# Nanobody design review: DUF6998 domain-containing protein

The target is a bacterial DUF6998 domain-containing protein: MALTQMQLIQSLGEAMAWFEREINWGVPATELRHLCGRIGELYVAMITNGRMATEVNQRGYDVVSGAGERISVKTTAMAGGGGRITFNPNSLEHVDRVIVLRINTEEMQVETLLNVPVAEAITLMLPDEGGRRSIPLGRLIRKPPVRRDIKAVTEVSFQGYVIKELETGTIEVLRDGVPLTPVRPVLRELAVSLNVGLLNSNGNAFNTRQLGSQVIKSIQELSGTEVQQGSAPDPHAFDAPRQEDG

The starting nanobody, numbered sequentially rather than by an antibody scheme: QVQLQESGGGLVQAGGSLTLSCAVSGLTNYDDIVGWFRQAPGKEREFVAAILWVYGTKYYTDSVKGRFTISRDNAKNTVFLQMNSLKPEDTAVYYCAANRYLLWLLGKSADGVDYWGQGTQVTVSS

Predicted starting complex, target first:
């Protein structure tokens, strides 16, 4: 029985929440490849109004779109351009479209790196090597622009932190002029200090952009009234145990 | 920079039709999504419909399903909301909304929206 769109959305949300918890506990993404693959299949079924393939290993495709396209889905959590997406050339005969996804672990979001007909995907592949074909990730993952060329849309200061939302939607946090990475643990600490909830209205964790927006909004609301808590550095920001995973 | 500009609101009799438009700039990614929320007096903003910017897949809240259609004009970077069989309970300020990531749809919450338009009033008289 095929999943409904509502069931796909719910299953994807649960899988992403599970993936995020594992990452926050320090599990390497390479040990979560099966979960990454499942997330990718659910995501593609959702965006194409499609269904998961019932005969996974004999067909070479993972999803059938609402329009009837047989889609090979490849999902990676790698941040850089090292590595390759590998295909079995014999199974490509059964594929109409290739979609390559990246789980951006900084944002906890799914990004589409490639979505093309199989004929176009083949033009991107290296020559057959030992019965396999591959697309180097470096051909699909563009380096981010230098941060100096990206302007902040919003900038607030709170207890020695500067929090920026960039025109790309990315959240940056600085302390003493130095960008802090990863950003998400710092935002969680600030959220606690500001009494900002860490869960959205459906009980799911905010992603990094959402959490950043909530923190920025809370700080802006403080500047619209007399500051009740933020006139001095929050001593808890320096006493807290380290929050890094990894 | 993402900018959203709504138009097409107005007064219409129950059973009538109206088309809202949202001019969109600054969306360049596969995973961008554009949609509509509405806010009736005294209520919170609620999700109405959304369309994937590139892929065109559409989503609707149950109360408008079958009556409203969301679409995109590829040439003009404009998203439309065709509203048919309008009811007095559809009266609201309608906001165009955009998000840089599809997964925002998991919550369908106004809290998770990255960008808002200014809103356009739709009034349905009985």
């Amino acid at each position: 029985m095929a999943l409904t769109q509502m069931q796909l959305i719910q299953s994807l949300g649960e899988a992403m929440a599970w993936f995020e918890r594992e990452i926050n506990w320090g599990v390497p993404a390479t040990e979560l490849r099966h979960l990454c693959g499942r997330i990718g299949e659910l995501y593609v079924a959702m965006i194409t109004n499609g269904r998961m393939a019932t005969e996974v290993n004999q067909r070479g495709y993972d999803v059938v779109s609402g329009a009837g396209e047989r889609i090979s889905v490849k999902t990676t959590a790698m941040a850089g351009g090292g590595g390759r997406i590998t295909f079995n050339p014999n199974s490509l005969e059964h594929v109409d479209r290739v979609i390559v996804l990246r789980i951006n672990t900084e944002e906890m979001q799914v990004e589409t790196l490639l979505n093309v007909p199989v004929a176009e995907a083949i033009t991107l592949m290296l020559p057959d090597e030992g019965g396999r074909r591959s697309i180097p990730l470096g051909r699909l993952i563009r380096k981010p622009p230098v941060r100096r060329d990206i302007k902040a849309v919003t900038e607030v200061s709170f207890q020695g932190y500067v929090i920026k939302e960039l025109e790309t939607g990315t959240i940056e946090v600085l302390r003493d002029g130095v960008p802090l990475t990863p950003v998400r643990p710092v935002l969680r600490e600030l959220a606690v200090s500001l009494n900002v909830g860490l869960l959205n209205s459906n009980g799911n964790a905010f992603n990094t952009r959402q959490l950043g927006s909530q923190v920025i909004k809370s700080i802006q609301e403080l500047s619209g009234t007399e500051v009740q808590q933020g006139s001095a550095p929050d001593p808890h920001a320096f006493d807290a145990p380290r929050q890094e995973d990894g | 920079q993402v900018q959203l500009q709504e138009s097409g609101g107005g007064l219409v009799q129950a059973g009538g039709s109206l088309t809202l438009s949202c001019a969109v700039s600054g969306l360049t990614n596969y995973d961008d999504i554009v949609g509509w929320f509405r806010q009736a007096p005294g209520k919170e903003r609620e999700f109405v419909a959304a369309i994937l910017w590139v892929y065109g897949t559409k989503y609707y809240t149950d109360s408008v399903k079958g009556r409203f259609t969301i679409s995109r004009d590829n040439a003009k970077n404009t998203v439309f909301l065709q509203m048919n069989s309008l009811k007095p309970e559809d009266t609201a300020v309608y906001y165009c909304a955009a998000n840089r990531y599809l997964l925002w749809l998991l919550g369908k919450s106004a809290d998770g929206v990255d960008y808002w338009g200014q809103g356009t009033q739709v009034t349905v008289s009985s």

Every structure and every change in binding here is a computed prediction, not a measurement.

## Trial 1: D31->W and L106->H

Placed in the starting design, the first incumbent, D31->W and L106->H shift predicted binding very unfavorably. In the incumbent, CDR1 residue D31 hydrogen-bonds to target Y43 and T112, while CDR3 residue L106 rests against target I9 and G13. The variant cannot be placed reliably on the target. Bulk at a polar site and polarity at a hydrophobic one are both plausible causes.

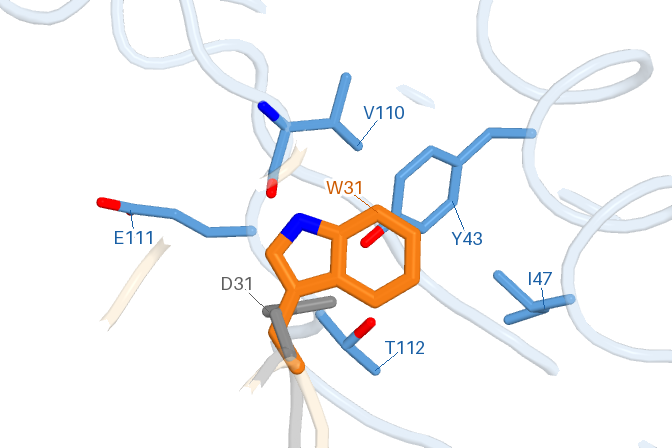
D31->W overlaid on the incumbent's pose, with the old side chain gray, the new one orange and target residues, including Y43, E111 and T112, blue. Here and below, any dashes link polar atoms that lie close in one sampled model; some don't hold up in repeat predictions, and the text doesn't count them.

## Trial 2: R100->N

Carrying R100->N, the binder forms a predicted interaction that roughly matches the incumbent's. In CDR3, the arginine only grazes target T168, whereas the asparagine hydrogen-bonds to target R209. The new bond brings no clear gain, perhaps because it merely replaces bonds to water, and the edit is not kept.

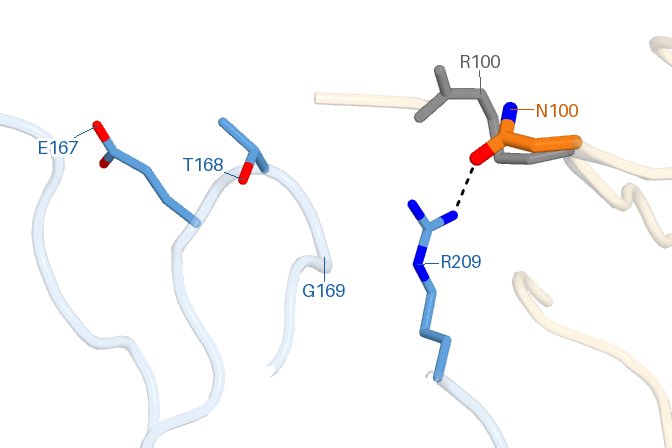
R100->N beside target E167, T168 and R209.

## Trial 3: D31->Y and L103->I

The thing to know about D31->Y with L103->I is that the pair greatly weakens the predicted interaction. The incumbent's L103, in CDR3, lies against target L12, M16, Y43 and Q109. With no dependable pose for the variant, the cause is open: tyrosine may be too long for the aspartate's hydrogen bonds, or isoleucine's earlier branch may fit the leucine's site poorly.

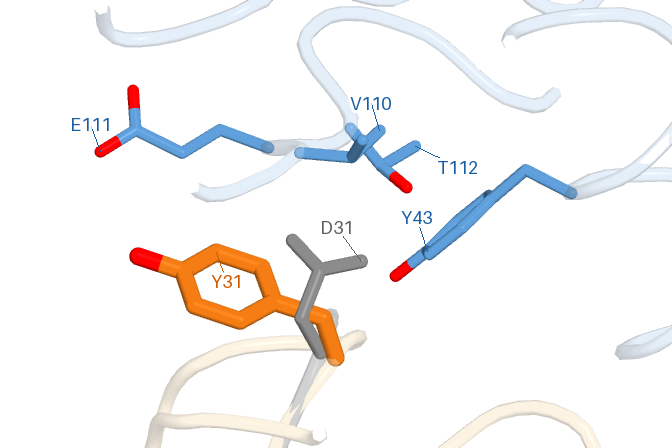
D31->Y overlaid on the incumbent's pose, near target Y43, E111 and T112.

## Trial 4: D31->N and D111->N

D31->N and D111->N, placed in the incumbent, shift modelled binding sharply for the worse. Binder D111, in CDR3, has no consistent target contact beforehand, and the variant finds no trustworthy placement. Both edits remove a negative charge while roughly preserving shape, so charge or hydrogen-bond acceptance may matter, though neither edit can be singled out.

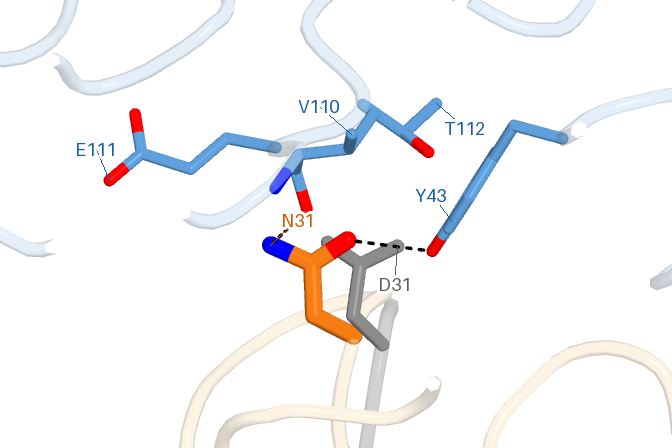
D31->N beside target Y43, V110, E111 and T112.

## Trial 5: D111->T and G112->F

With D111->T and G112->F, the binder's predicted interaction is far weaker than the incumbent's. These CDR3 positions do little directly: D111 has no regular partner, and G112 just brushes target Q210. Those contacts do not explain the loss, and the variant's pose is uncertain. The loop's shape may depend on either residue.

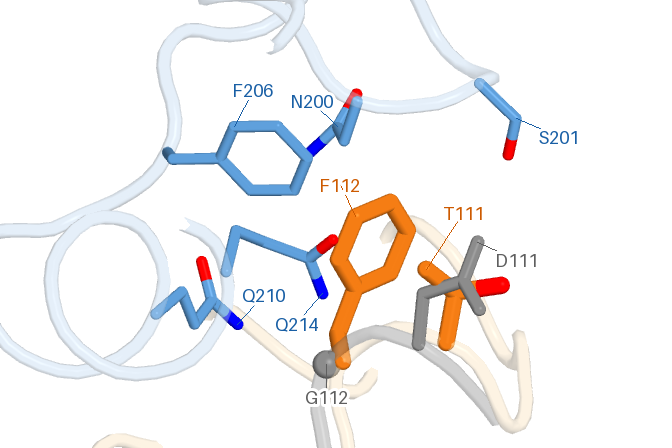
G112->F and D111->T near target N200, F206 and Q210.

## Trial 6: Y30->H and D31->H

Together, Y30->H and D31->H severely weaken the computed interaction. In the incumbent's CDR1, Y30 leans on target T112 and N115, next to the hydrogen bonds made by D31. No credible complex emerges for the variant. Histidine offers a smaller ring than tyrosine and lacks aspartate's negative charge, so either replacement could be responsible.

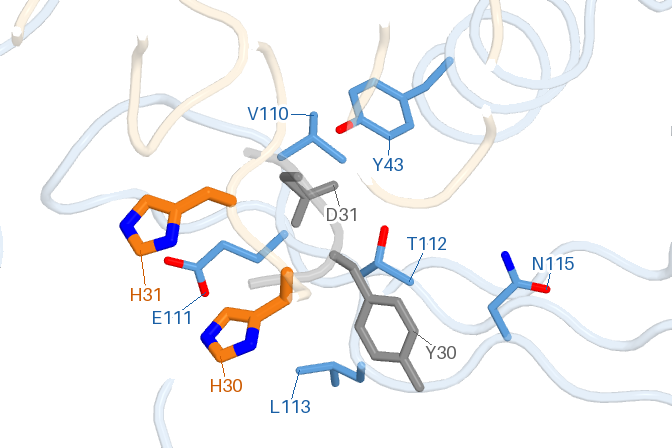
Y30->H and D31->H overlaid on the incumbent's pose, near target Y43, T112 and N115.

## Trial 7: Y55->T and R100->N

Introducing Y55->T and R100->N shifts predicted binding very unfavorably. Binder Y55, in CDR2, covers target I47 in the incumbent, while the variant has no reliable pose. Since R100->N alone is neutral in trial 2, suspicion falls on Y55->T or the combination. A small, polar threonine may cover this hydrophobic spot poorly.

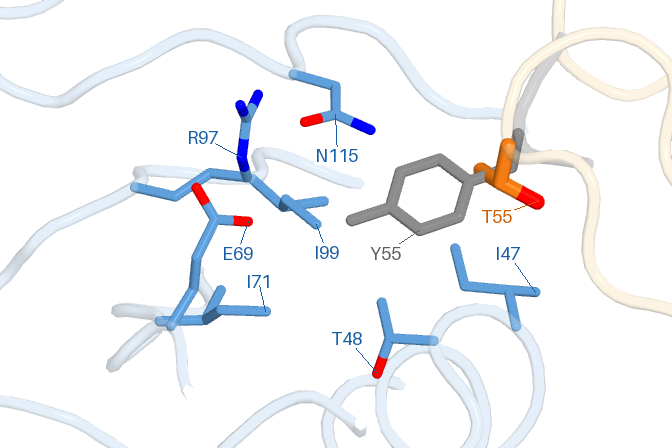
Y55->T overlaid on the incumbent's pose, near target I47, T48 and N115.

## Trial 8: L102->I and K108->G

Carrying L102->I and K108->G, the binder forms a much stronger predicted interaction and becomes the incumbent. In CDR3, I102 keeps the leucine's contacts with target Y43 and I47 but drops M46, and G108 gives up the lysine's faint touch on target M6. The binder repositions, adding contacts from its L103 to target V110 and from its L106 to target L12. The loop may now seat better on the hydrophobic surface, but the credit cannot be divided between the edits.

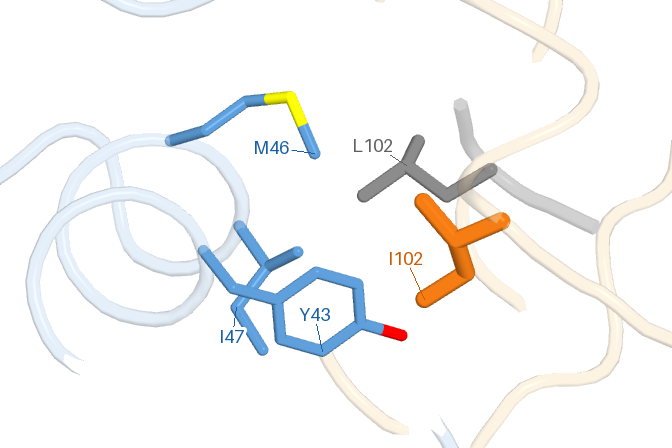
L102->I beside target Y43, M46 and I47.

## Trial 9: Y55->V and L106->I

The point about Y55->V with L106->I is that the predicted interaction stays about the same. Binder Y55 now lies against target I47 and N115 and hydrogen-bonds to T112; valine loses the bond and hardly reaches the other two. As the pose adjusts, binder I106 retains target I9, L12 and G13 and adds N204, including a backbone hydrogen bond, while binder I102 picks up target M46. Gains may offset losses, and neither edit is kept.

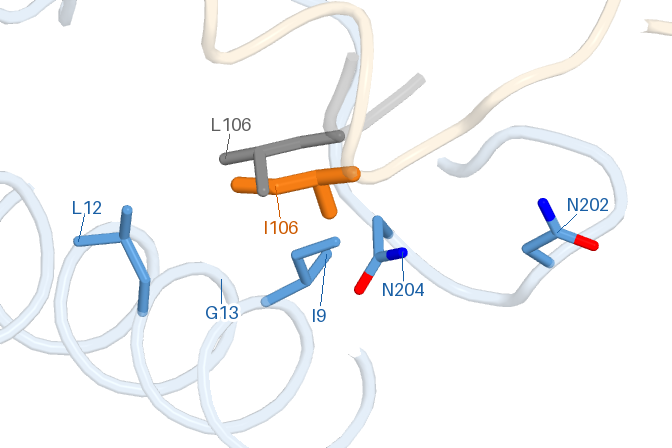
L106->I among target I9, L12, G13 and N204.

## Trial 10: D31->N and G107->D

D31->N and G107->D, placed in the incumbent, shift predicted binding unfavorably. Binder N31 still bonds to target Y43 but trades the bonds to T112 for one to the V110 backbone. In CDR3, D107 gains hydrogen bonds to target N200 and N202. The pose moves, and despite some new packing, binder Y101 loses target E111 and binder I102 loses target I47. The added contacts apparently fail to repay these losses.

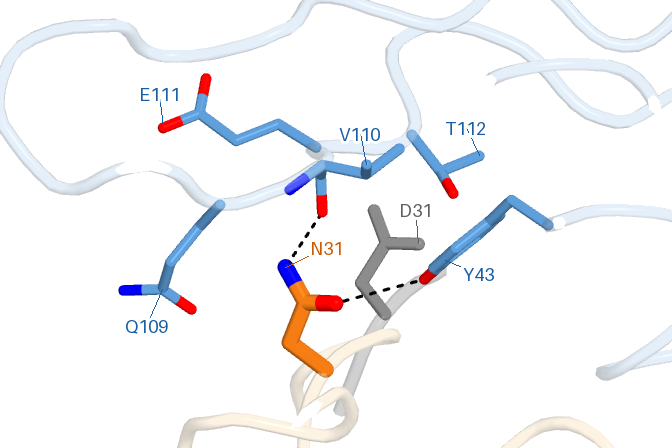
D31->N beside target Y43, V110 and T112.

## Trial 11: L106->F

With L106->F, the binder's modelled interaction is weaker than the incumbent's. Leucine fits against I9, L12 and G13 on a target helix. Phenylalanine, in an altered pose, keeps I9 and reaches target M46 but leaves the other two. The rigid ring probably suits this shallow site less well than a branched aliphatic chain.

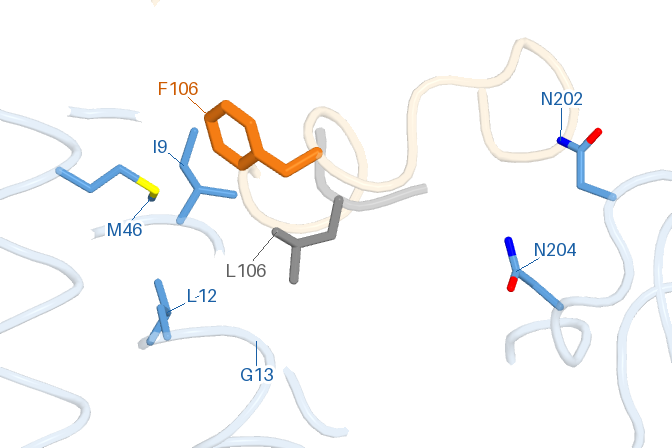
L106->F near target I9, L12, G13 and M46.

## Trial 12: I102->P and G107->L

The thing to know about I102->P with G107->L is that the pair strengthens the predicted interaction, and both edits carry forward. Where glycine only skims target N200, L107 lies against target I9 and Q10. P102 holds target Y43 and exchanges I47 for M46.

In the new pose, binder Y59, W104 and L106 gain target Q5, N204 and M46 respectively, while binder L103 lets go of target Y43, Q109 and V110. Added hydrophobic cover from leucine and a loop stiffened by proline are both plausible reasons, and neither is isolated.

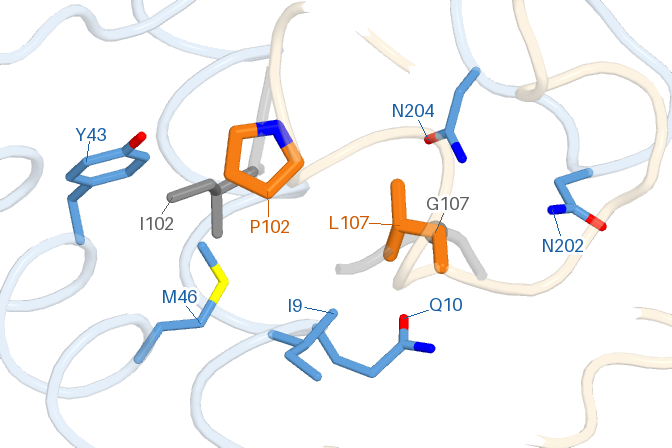
G107->L and I102->P near target I9, Q10, Y43 and M46, with the old binder overlaid on the new pose.

## Trial 13: Y101->T and L107->Q

Placing Y101->T and L107->Q in the incumbent moves computed binding for the worse. In CDR3, Y101 spans target E107, Q109 and E111 and hydrogen-bonds to E111, but threonine reaches only Q109. Binder Q107 gives up target I9 and Q10 for a backbone hydrogen bond to N202, and binder W104 loses target N204. Both edits remove packing, so either could account for the decline.

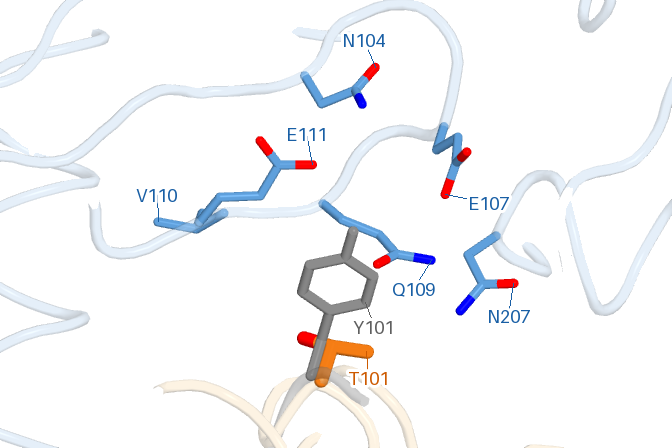
Y101->T beside target E107, Q109 and E111.

## Trial 14: D31->S and R100->Q

Carrying D31->S and R100->Q, the binder is predicted to interact far more weakly than the incumbent. Serine scarcely reaches target Y43 and T112, and the aspartate's hydrogen bonds vanish. Glutamine removes a positive charge close to target R209 but finds no lasting partner, and the shifted pose separates binder Y101 from target E107. Relieving repulsion should help, so the bonds lost with D31 are the likelier cause.

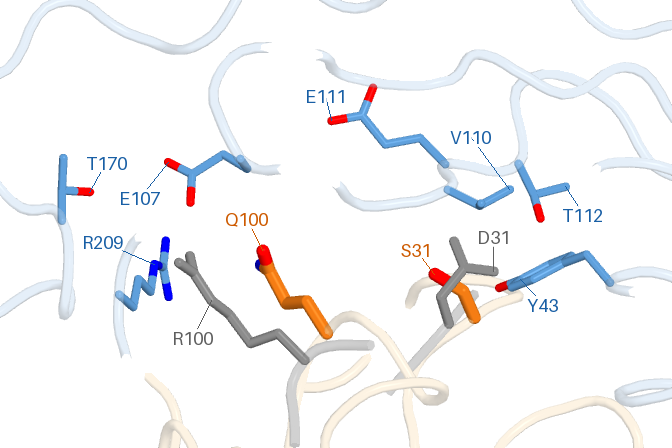
D31->S and R100->Q with target Y43, E111, T112 and R209.

## Trial 15: D31->G

On its own, D31->G greatly weakens the predicted interaction. The aspartate sits against target E111 and T112 and hydrogen-bonds to Y43 and to both the side chain and backbone of T112. Glycine has no side chain to do this, and the variant has no convincing pose. This trial isolates binder position 31 and supports reading its carboxylate as an anchor.

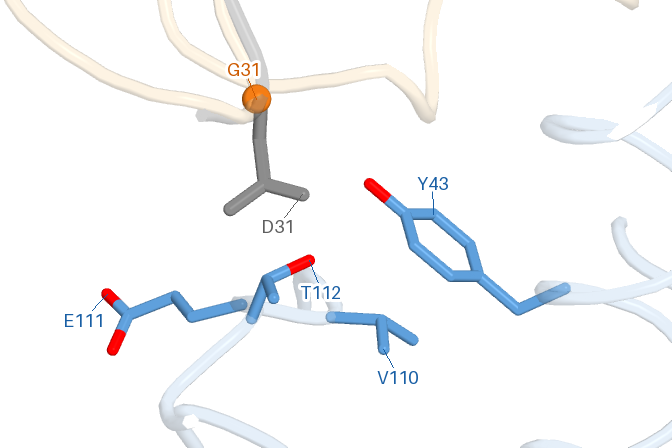
D31->G overlaid on the incumbent's pose, near target Y43, E111 and T112.

## Trial 16: S109->D

S109->D, placed in the incumbent, leaves predicted binding about where it is. The CDR3 serine hydrogen-bonds to target S201 and touches N202, while aspartate bonds to N200 and N204 instead. This looks like an even trade among neighboring polar residues, and the serine stays.

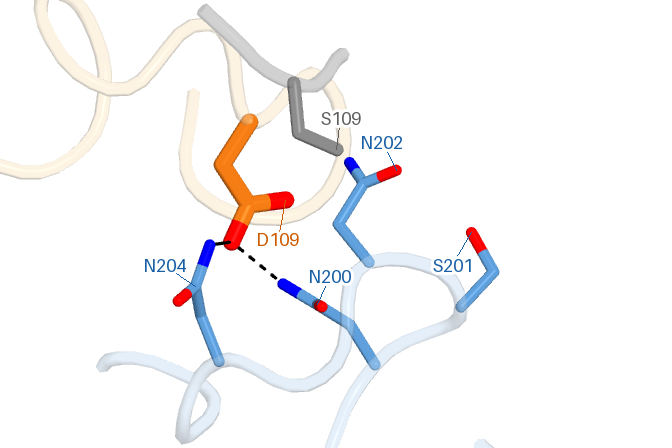
S109->D beside target N200, S201, N202 and N204.

## Trial 17: W104->R

With W104->R, the binder forms a stronger predicted interaction than the incumbent and replaces it. The CDR3 tryptophan rests on target N204 and A205, whereas arginine lies along N207. The pose changes, and binder L107 loses target Q10. A flexible, charged side chain may suit this polar loop better than a bulky ring, but the contacts alone do not explain the gain.

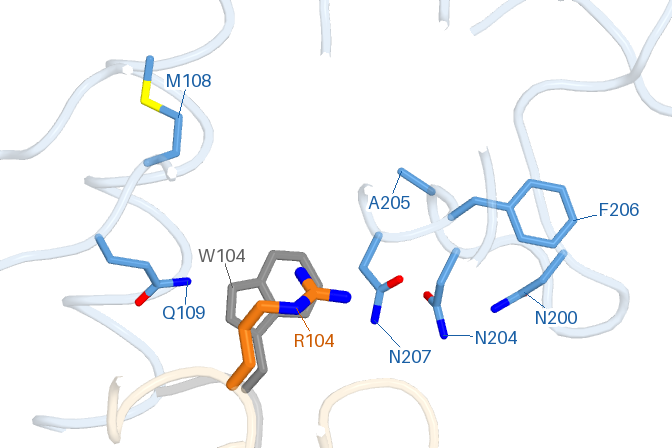
W104->R near target N204, A205 and N207.

## The final design and what the target wants

The best design comes from trial 17 and is predicted to bind far better than the start, in a confidently modelled complex. It carries L102->P (by way of isoleucine), W104->R, G107->L and K108->G, all in CDR3.

Its sequence: QVQLQESGGGLVQAGGSLTLSCAVSGLTNYDDIVGWFRQAPGKEREFVAAILWVYGTKYYTDSVKGRFTISRDNAKNTVFLQMNSLKPEDTAVYYCAANRYPLRLLLGSADGVDYWGQGTQVTVSS

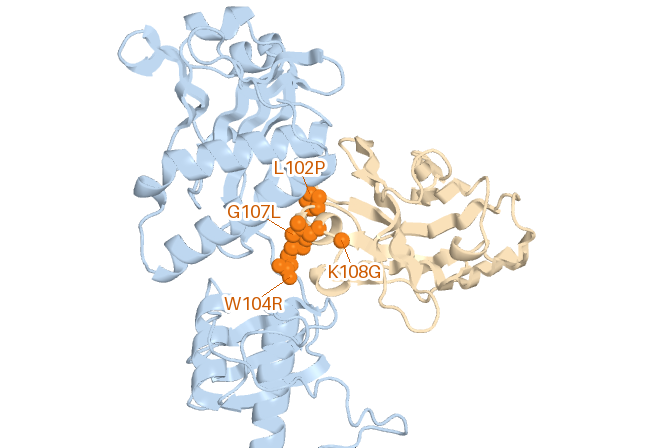
The final complex, with the target pale blue, the binder pale orange and side chains that differ from the start as orange spheres.

Above all, the predictions favor aspartate at binder position 31, bonded to target Y43 and T112. Every variant that replaces it fares worse, even with asparagine, although only glycine is tested alone.

They also favor compact nonpolar side chains against the target's helices: binder P102 on target Y43 and M46, L103 on target L12, G13 and M16, and L106 and L107 around target I9. Isoleucine at 106 is tolerated in a paired edit, but phenylalanine is best avoided. Support for binder P102, L107 and G108 comes only from pairs.

Binder tyrosines combine packing with hydrogen bonds around this core: Y30 with target N115, Y55 with target I47 and T112, Y59 with target M46, and Y101 with target E111. Pairs that put threonine at 55 or 101 lose ground, though one with valine at 55 breaks even.

Facing the target's polar stretch from N200 to N207, the predictions prefer arginine to tryptophan at binder position 104. Extra hydrogen bonds from binder positions 100 and 109 bring no clear benefit. Binder D111 and G112 are safest left alone, since the paired edits involving them sharply reduce predicted binding despite their sparse contacts at the start.